Q: What is the starting design, and how does it sit on its target?

A: It is a 67-residue minibinder against a DUF1090 domain-containing protein from Hydrogenophaga. All structures and outcomes here are computed, not measured.

Target: MKRFLSLAAAAALCTQLAFAANEPTTAAAPLKGCAAKVASIENELIIAKSKGQTRKVKGLEEALGAAQKCDDQSLLAEREKKVRDATDKVGERDKELKEEVREGKKKDITKARKKLAEAQKELTAAKAELQR

Starting binder: SEPERRLRREIKKIIREIKEPIVSMEANGSTGADEEELEEMLEDLNTIARLAGPSPSELREIAEEVP

Backbone model:
Amino acid sequence: MKRFLSLAAAAALCTQLAFAANEPTTAAAPLKGCAAKVASIENELIIAKSKGQTRKVKGLEEALGAAQKCDDQSLLAEREKKVRDATDKVGERDKELKEEVREGKKKDITKARKKLAEAQKELTAAKAELQR
Amino acid sequence: SEPERRLRREIKKIIREIKEPIVSMEANGSTGADEEELEEMLEDLNTIARLAGPSPSELREIAEEVP
């Protein structure tokens, strides 16, 4: 009697633990940093190949080679620099807009507003890149 | 590193291919298809830079190196 109960209990426990407990964690975790960069390039490479975009394919193959040498600390530093550069650009465009408002020329004010909006979008994208 | 230099060379090649039609167009005044090809090359460059770098300031430096 003891041997049959031990066998049945062990088999049921191992089967349930092996199949149920460990799979959701690997499926739910998003890639980040260098791993996400490589995955994004690989995905875009598949798309470019399916469309016959030869120039894009060549560029993405070179990008993939560089990304496979990626270091997460260096990647973070590069992304932080992009945020700083984009922040400086927004400040530049804001100053230019204020100058154009003082001059009062409607066409120049509209152009300066568009350039500021474009710089603000670039900053938002750079900040979002820090989280990827 | 060698992979980063290869990427930079490929980016320079694309920038050169963008600039060459503009120079030829000014000299010869021909080809109505250049705008679509130029837009496609710019989109390709944008995609590569967005995914892999370089930063906007680095891309500008690379563009200045191309005549």
């Amino acid at each position: 009697m003891k041997r049959f109960l031990s066998l049945a209990a062990a088999a049921a426990l191992c089967t349930q633990l092996a199949f149920a407990a460990n799979e959701p964690t690997t499926a739910a975790a998003p890639l980040k940093g260098c791993a996400a960069k490589v995955a994004s390039i690989e995905n875009e490479l598949i798309i470019a190949k399916s469309k016959g975009q030869t120039r894009k394919v060549k560029g993405l193959e070179e990008a993939l080679g560089a990304a496979q040498k990626c270091d997460d600390q260096s990647l973070l530093a590069e992304r932080e620099k992009k945020v700083r550069d984009a922040t400086d650009k927004v400040g530049e465009r804001d100053k230019e807009l204020k100058e154009e408002v003082r001059e009062g020329k409607k066409k120049d004010i509209t152009k300066a507003r568009k350039k500021l909006a474009e710089a603000q979008k670039e900053l938002t994208a750079a900040k979002a890149e820090l989280q990827r | 590193s060698e992979p980063e230099r290869r990427l930079r060379r490929e980016i320079k090649k694309i920038i050169r291919e963008i600039k060459e039609p503009i120079v030829s167009m000014e000299a010869n005044g021909s080809t109505g298809a250049d705008e679509e090809e130029l837009e496609e090359m710019l989109e390709d460059l944008n995609t590569i830079a967005r995914l892999a770098g370089p930063s906007p300031s680095e891309l500008r430096e690379i563009a200045e190196e191309v005549p």

Two binder helices lie against a helical, lysine-rich surface. On helix 1, R6, L7 and E10 gather around target E62. Binder E17, E37, E43 and D44 form salt bridges with target R55 or K56. On helix 2, I48 rests on target G59 and L60, and L51 on S40, I41 and E44. Each variant mutates the template, meaning the best design so far, and is compared with it.

Q: What do the binder mutations E10L, M41A and A52W do?

A: The variant ranks far worse. No reliable pose emerges, so the cause is unclear. In the template, E10 touches target K58 and E62, M41 touches R55, and A52 sits against A63, where tryptophan may be too bulky.

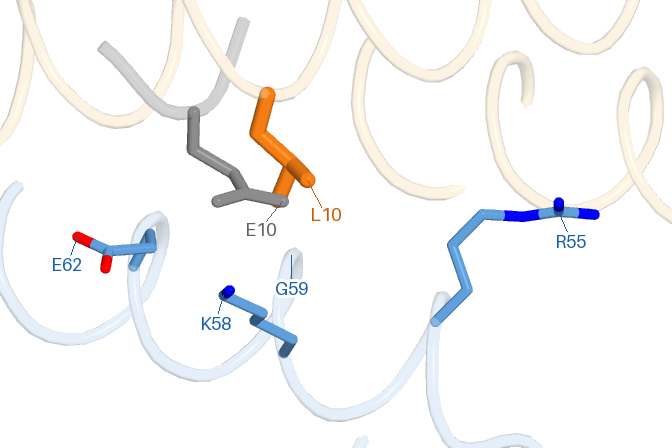
E10L near target R55, K58, G59 and E62, with the old side chain gray, the new one orange and target residues blue. Dashes in these pictures mark polar contacts in a single prediction; only those that persist from model to model count as bonds in the text.

Q: And E10D, I14K and E43D?

A: This scores far below the template and cannot be placed with confidence. Two acids shorten, while I14, which lies against target R55, becomes positive. Repulsion from that arginine is plausible but not isolated.

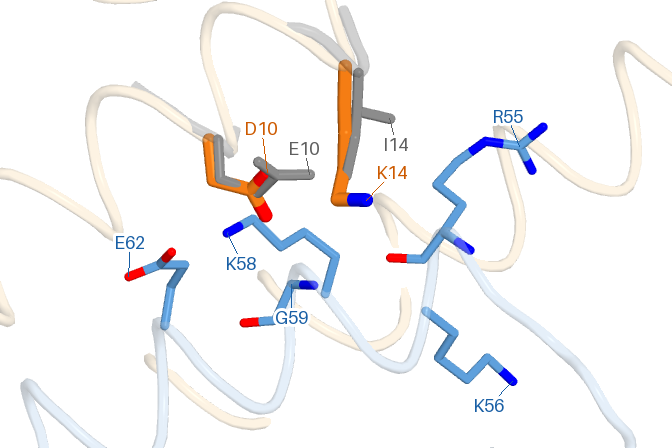
E10D and I14K overlaid on the earlier pose, near target R55, K56, K58, G59 and E62.

Q: What about E43D alone?

A: It ranks about level and is not kept. Aspartate preserves the salt bridge to target K56, which suggests that the previous drop involves E10D, I14K or both.

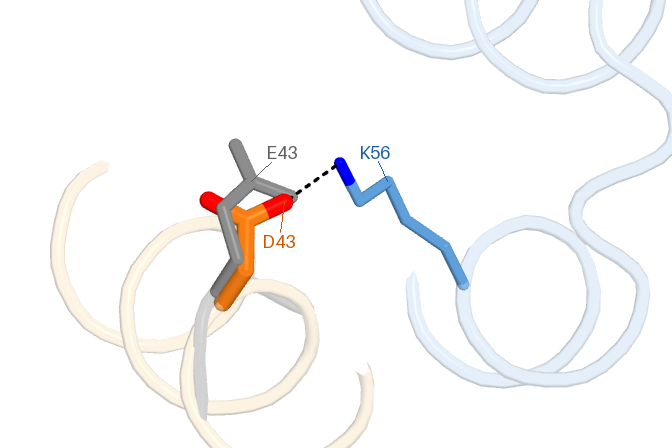
E43D beside target K56, with the old binder overlaid on the new pose.

Q: How do L7H, P21M and M41A fare?

A: They are predicted to bind better, and all three enter the template. The pose shifts: H7 touches target A63 and A66, where leucine touched E62 and A63. M21 grazes R55, and A41 still reaches it. Removing a proline may also steady helix 1, but no single mutation can be credited.

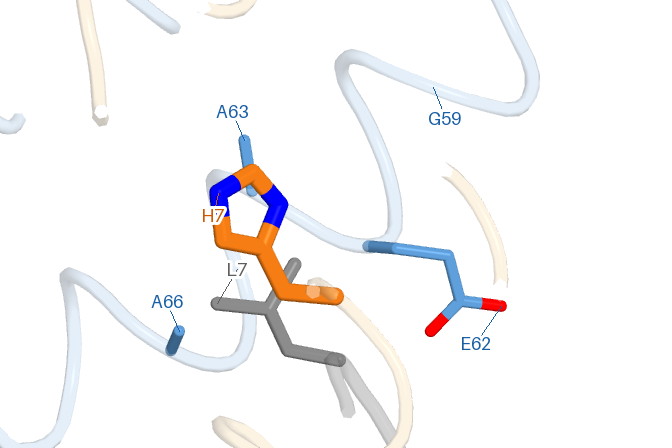
L7H among target G59, E62, A63 and A66.

Q: What happens with D44E?

A: The score is essentially unchanged, and D44 stays. Aspartate forms salt bridges with both target R55 and K56; glutamate bridges only R55 but still leans on K56. Either acid appears to serve.

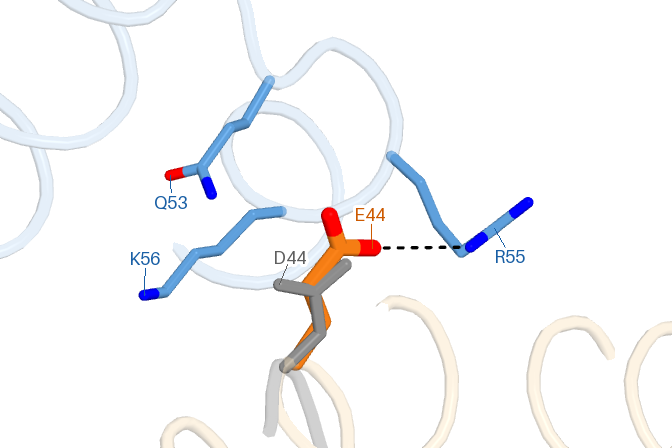
D44E near target Q53, R55 and K56.

Q: And E37F, E40D and D44L?

A: The variant ranks far worse, with no dependable pose. Binder E37 and E40 only brush target R55 in the template, whereas D44 pairs with both R55 and K56. Losing that charge is a likely contributor, though it is not tested alone.

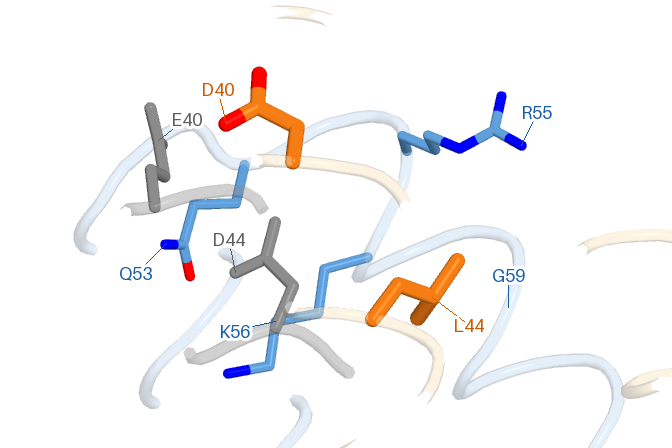
D44L and E40D near target Q53, R55, K56 and G59.

Q: What comes of E17Q, D44E and L51M?

A: They score far below the template, and the pose is uncertain. D44E is tolerated alone, so suspicion falls on E17Q, which removes the charge paired with target R55, and L51M, which changes the side chain against S40, I41 and E44.

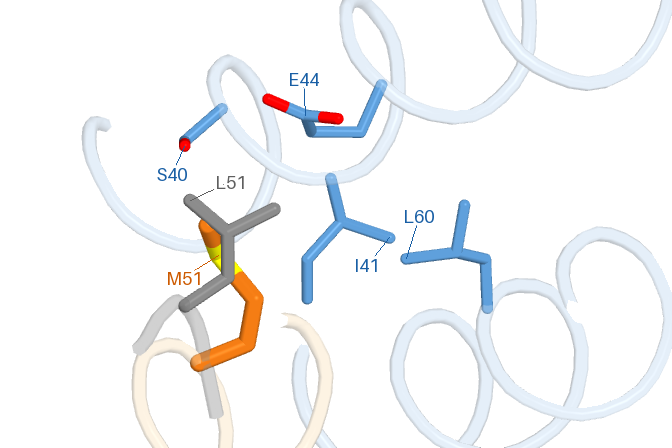
L51M beside target S40, I41, E44 and L60.

Q: How about P3H, L51Q and S57H?

A: Predicted binding is far worse, and no pose is trustworthy. In the template, P3 touches target K69 and S57 has no lasting contact. Polar glutamine may suit the patch around target I41 less than leucine does, but the three effects cannot be separated.

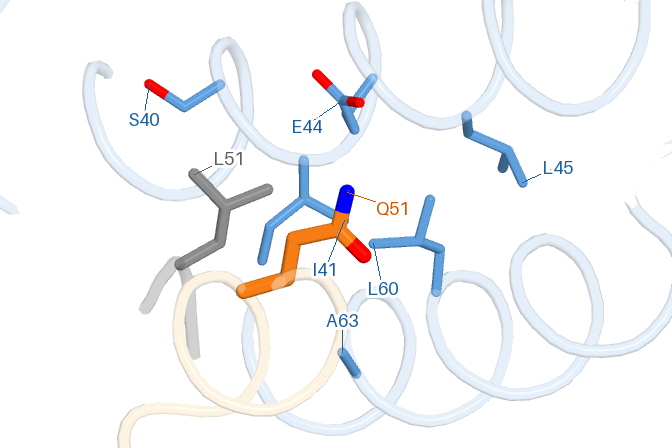
L51Q overlaid on the earlier pose, near target S40, I41, E44, L45, L60 and A63.

Q: What does S57D do?

A: It ranks much the same and is not adopted. Neither side chain holds a steady target contact from this spot on helix 3.

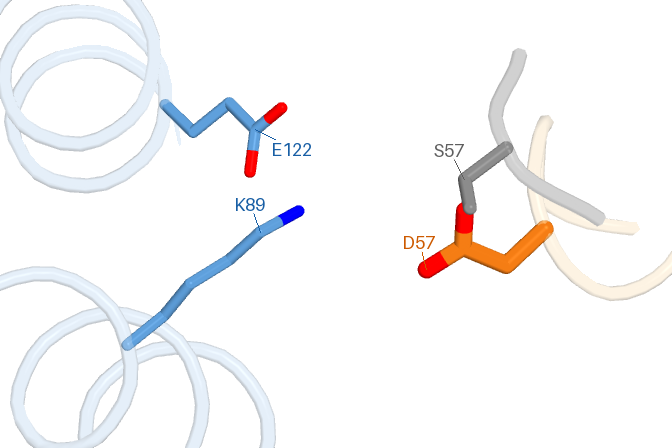
S57D with target K89 and E122.

Q: And I48E?

A: This single mutation scores far below the template and leaves no credible pose. Isoleucine covers target G59 and L60, a nonpolar patch where glycine leaves room for a partner's side chain. Burying a charge there probably costs water contacts that nothing replaces.

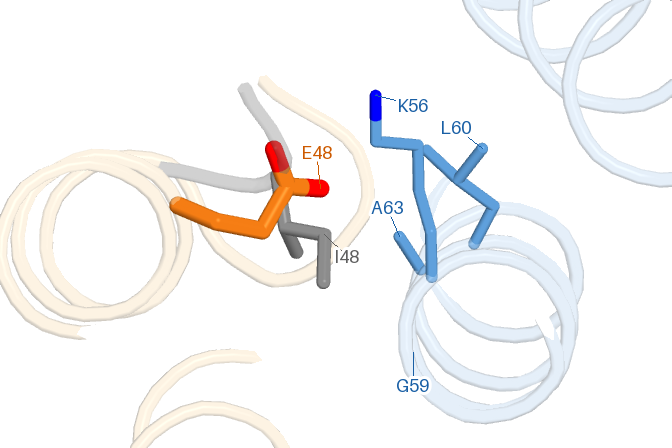
I48E overlaid on the earlier pose, near target K56, G59, L60 and A63.

Q: What about P54V?

A: It ranks better and joins the template. Neither residue at this loop position steadily touches the target, so the effect looks indirect. Binder A52 leaves target A63 but gains a backbone hydrogen bond to K37, G53 gains one to K82, and H7 now touches E62 too. Replacing proline may let the loop settle differently.

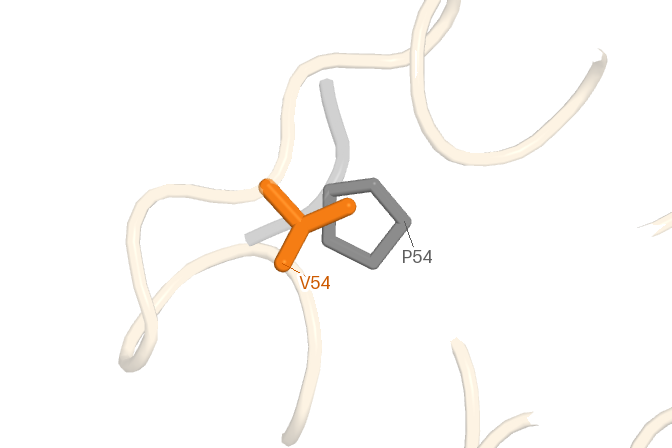
P54V, with no target residue close enough to draw.

Q: How do H7V, E10Y and E39A compare?

A: They score on a par with the template, which stands. V7 keeps only target E62. Y10 touches K58 and G59 and hydrogen-bonds to the backbone of R55, while position 39 stays out of contact. Binder R60 gains a salt bridge to target E122, but I48 leaves L60. Gains and losses may cancel.

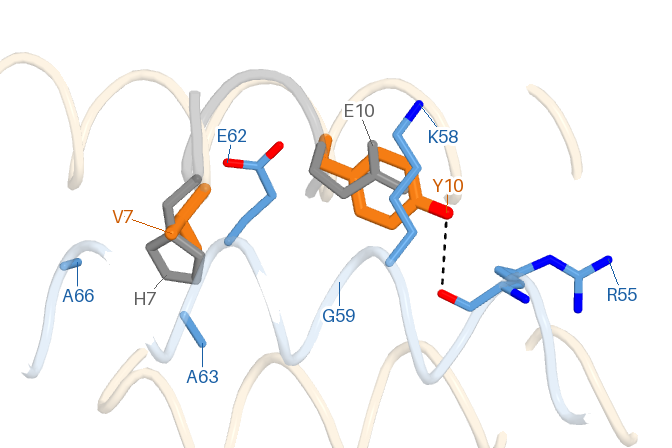
E10Y and H7V near target R55, K58, G59, E62, A63 and A66.

Q: And E4R, T47V and L51M?

A: The variant ranks worse, despite new contacts. R4 forms a salt bridge with target E78, though close to positive K82. V47 adds target K56, and M51 adds L60. However, the pose shifts, and binder R6 loses its bridge to E62, P3 leaves K69 and H7 leaves A63. Those helix 1 losses may outweigh the additions.

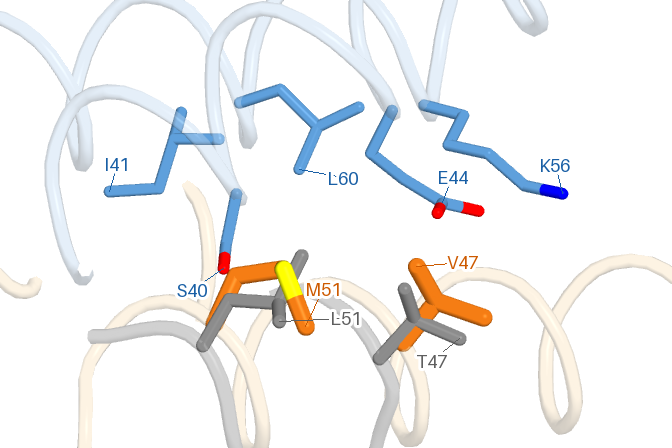
L51M and T47V near target S40, I41, E44, K56 and L60.

Q: What does E10Y do by itself?

A: Its rank barely moves, so E10 stays. Tyrosine retains target K58 and E62 and adds G59, while binder A41 loses R55. Position 10 apparently does not require a negative charge.

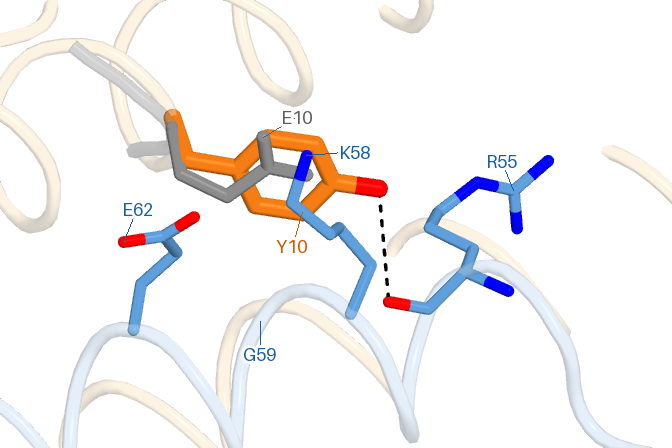
E10Y near target R55, K58, G59 and E62.

Q: What about M21Q, E43H and I48V?

A: They score about even and are not carried forward. Q21 gives up a faint contact with target R55, and H43 skims K56 as glutamate does. Binder A41 and D44 lose their packing against R55. V48 still covers G59 and L60, so a smaller nonpolar side chain seems acceptable there.

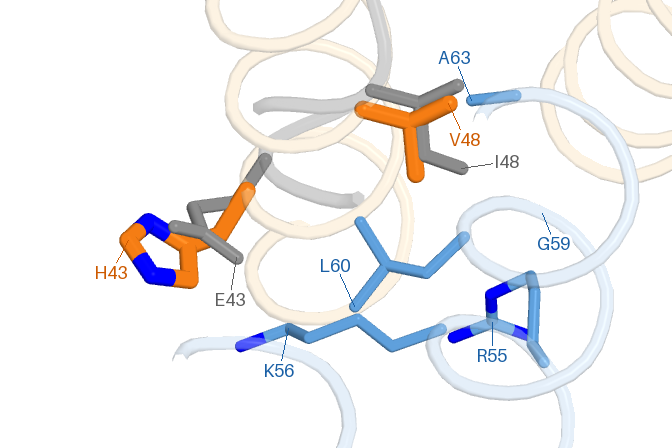
I48V and E43H near target R55, K56, G59, L60 and A63.

Q: And E10A, E43K and P56Y?

A: The variant is predicted to bind far worse, in a shifted pose. A10 trades target K58 for G59, K43 loses touch with K56, and Y56 only grazes E122, against which proline rests. Binder R6 also loses its bridge to E62. Repulsion between K43 and target K56 could contribute, but is not isolated.

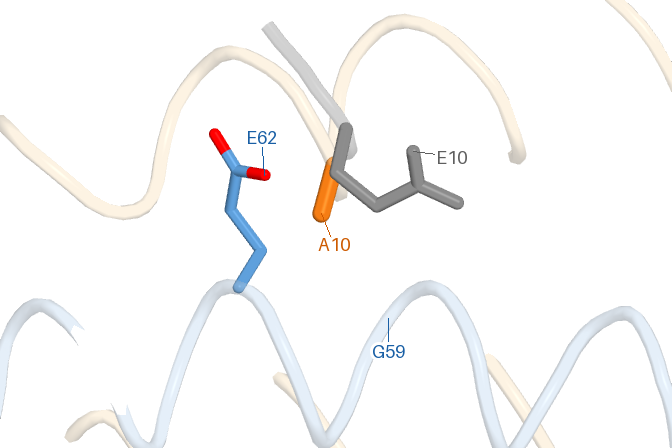
E10A near target G59 and E62, with the old binder overlaid on the new pose.

Q: Which design is best overall?

A: The template carrying L7H, P21M, M41A and P54V. It ranks far better than the start, with a confidently predicted interface.

Final binder: SEPERRHRREIKKIIREIKEMIVSMEANGSTGADEEELEEALEDLNTIARLAGVSPSELREIAEEVP

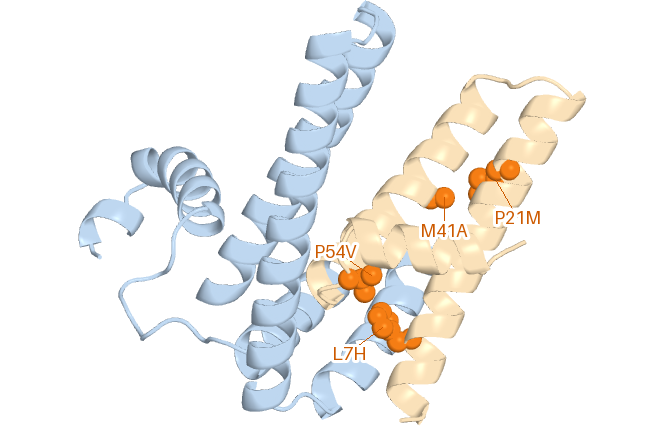
The final complex, target pale blue and binder pale orange, with side chains that differ from the start as orange spheres.

Q: What does this target want from a binder?

A: The predictions favor a nonpolar center bordered by complementary charges. Binder position 48 suits isoleucine or valine over target G59 and L60. Leucine at 51, against I41, is the safer choice, although its replacements all come with other mutations. Acids at 17 and 44 meet target R55 and K56, with I14 alongside, and R6 pairs with E62. Next to that, H7 spans target E62, A63 and A66, and position 10 accepts glutamate or tyrosine. Valine is preferred over proline at 54, apparently because it helps the neighboring backbone reach target K37 and K82.

The clearest thing to avoid is a buried acid at 48. Combined mutations suggest more tentatively avoiding lysine facing target R55 or K56, loss of the acids at 17 and 44, and a bulky residue at 52.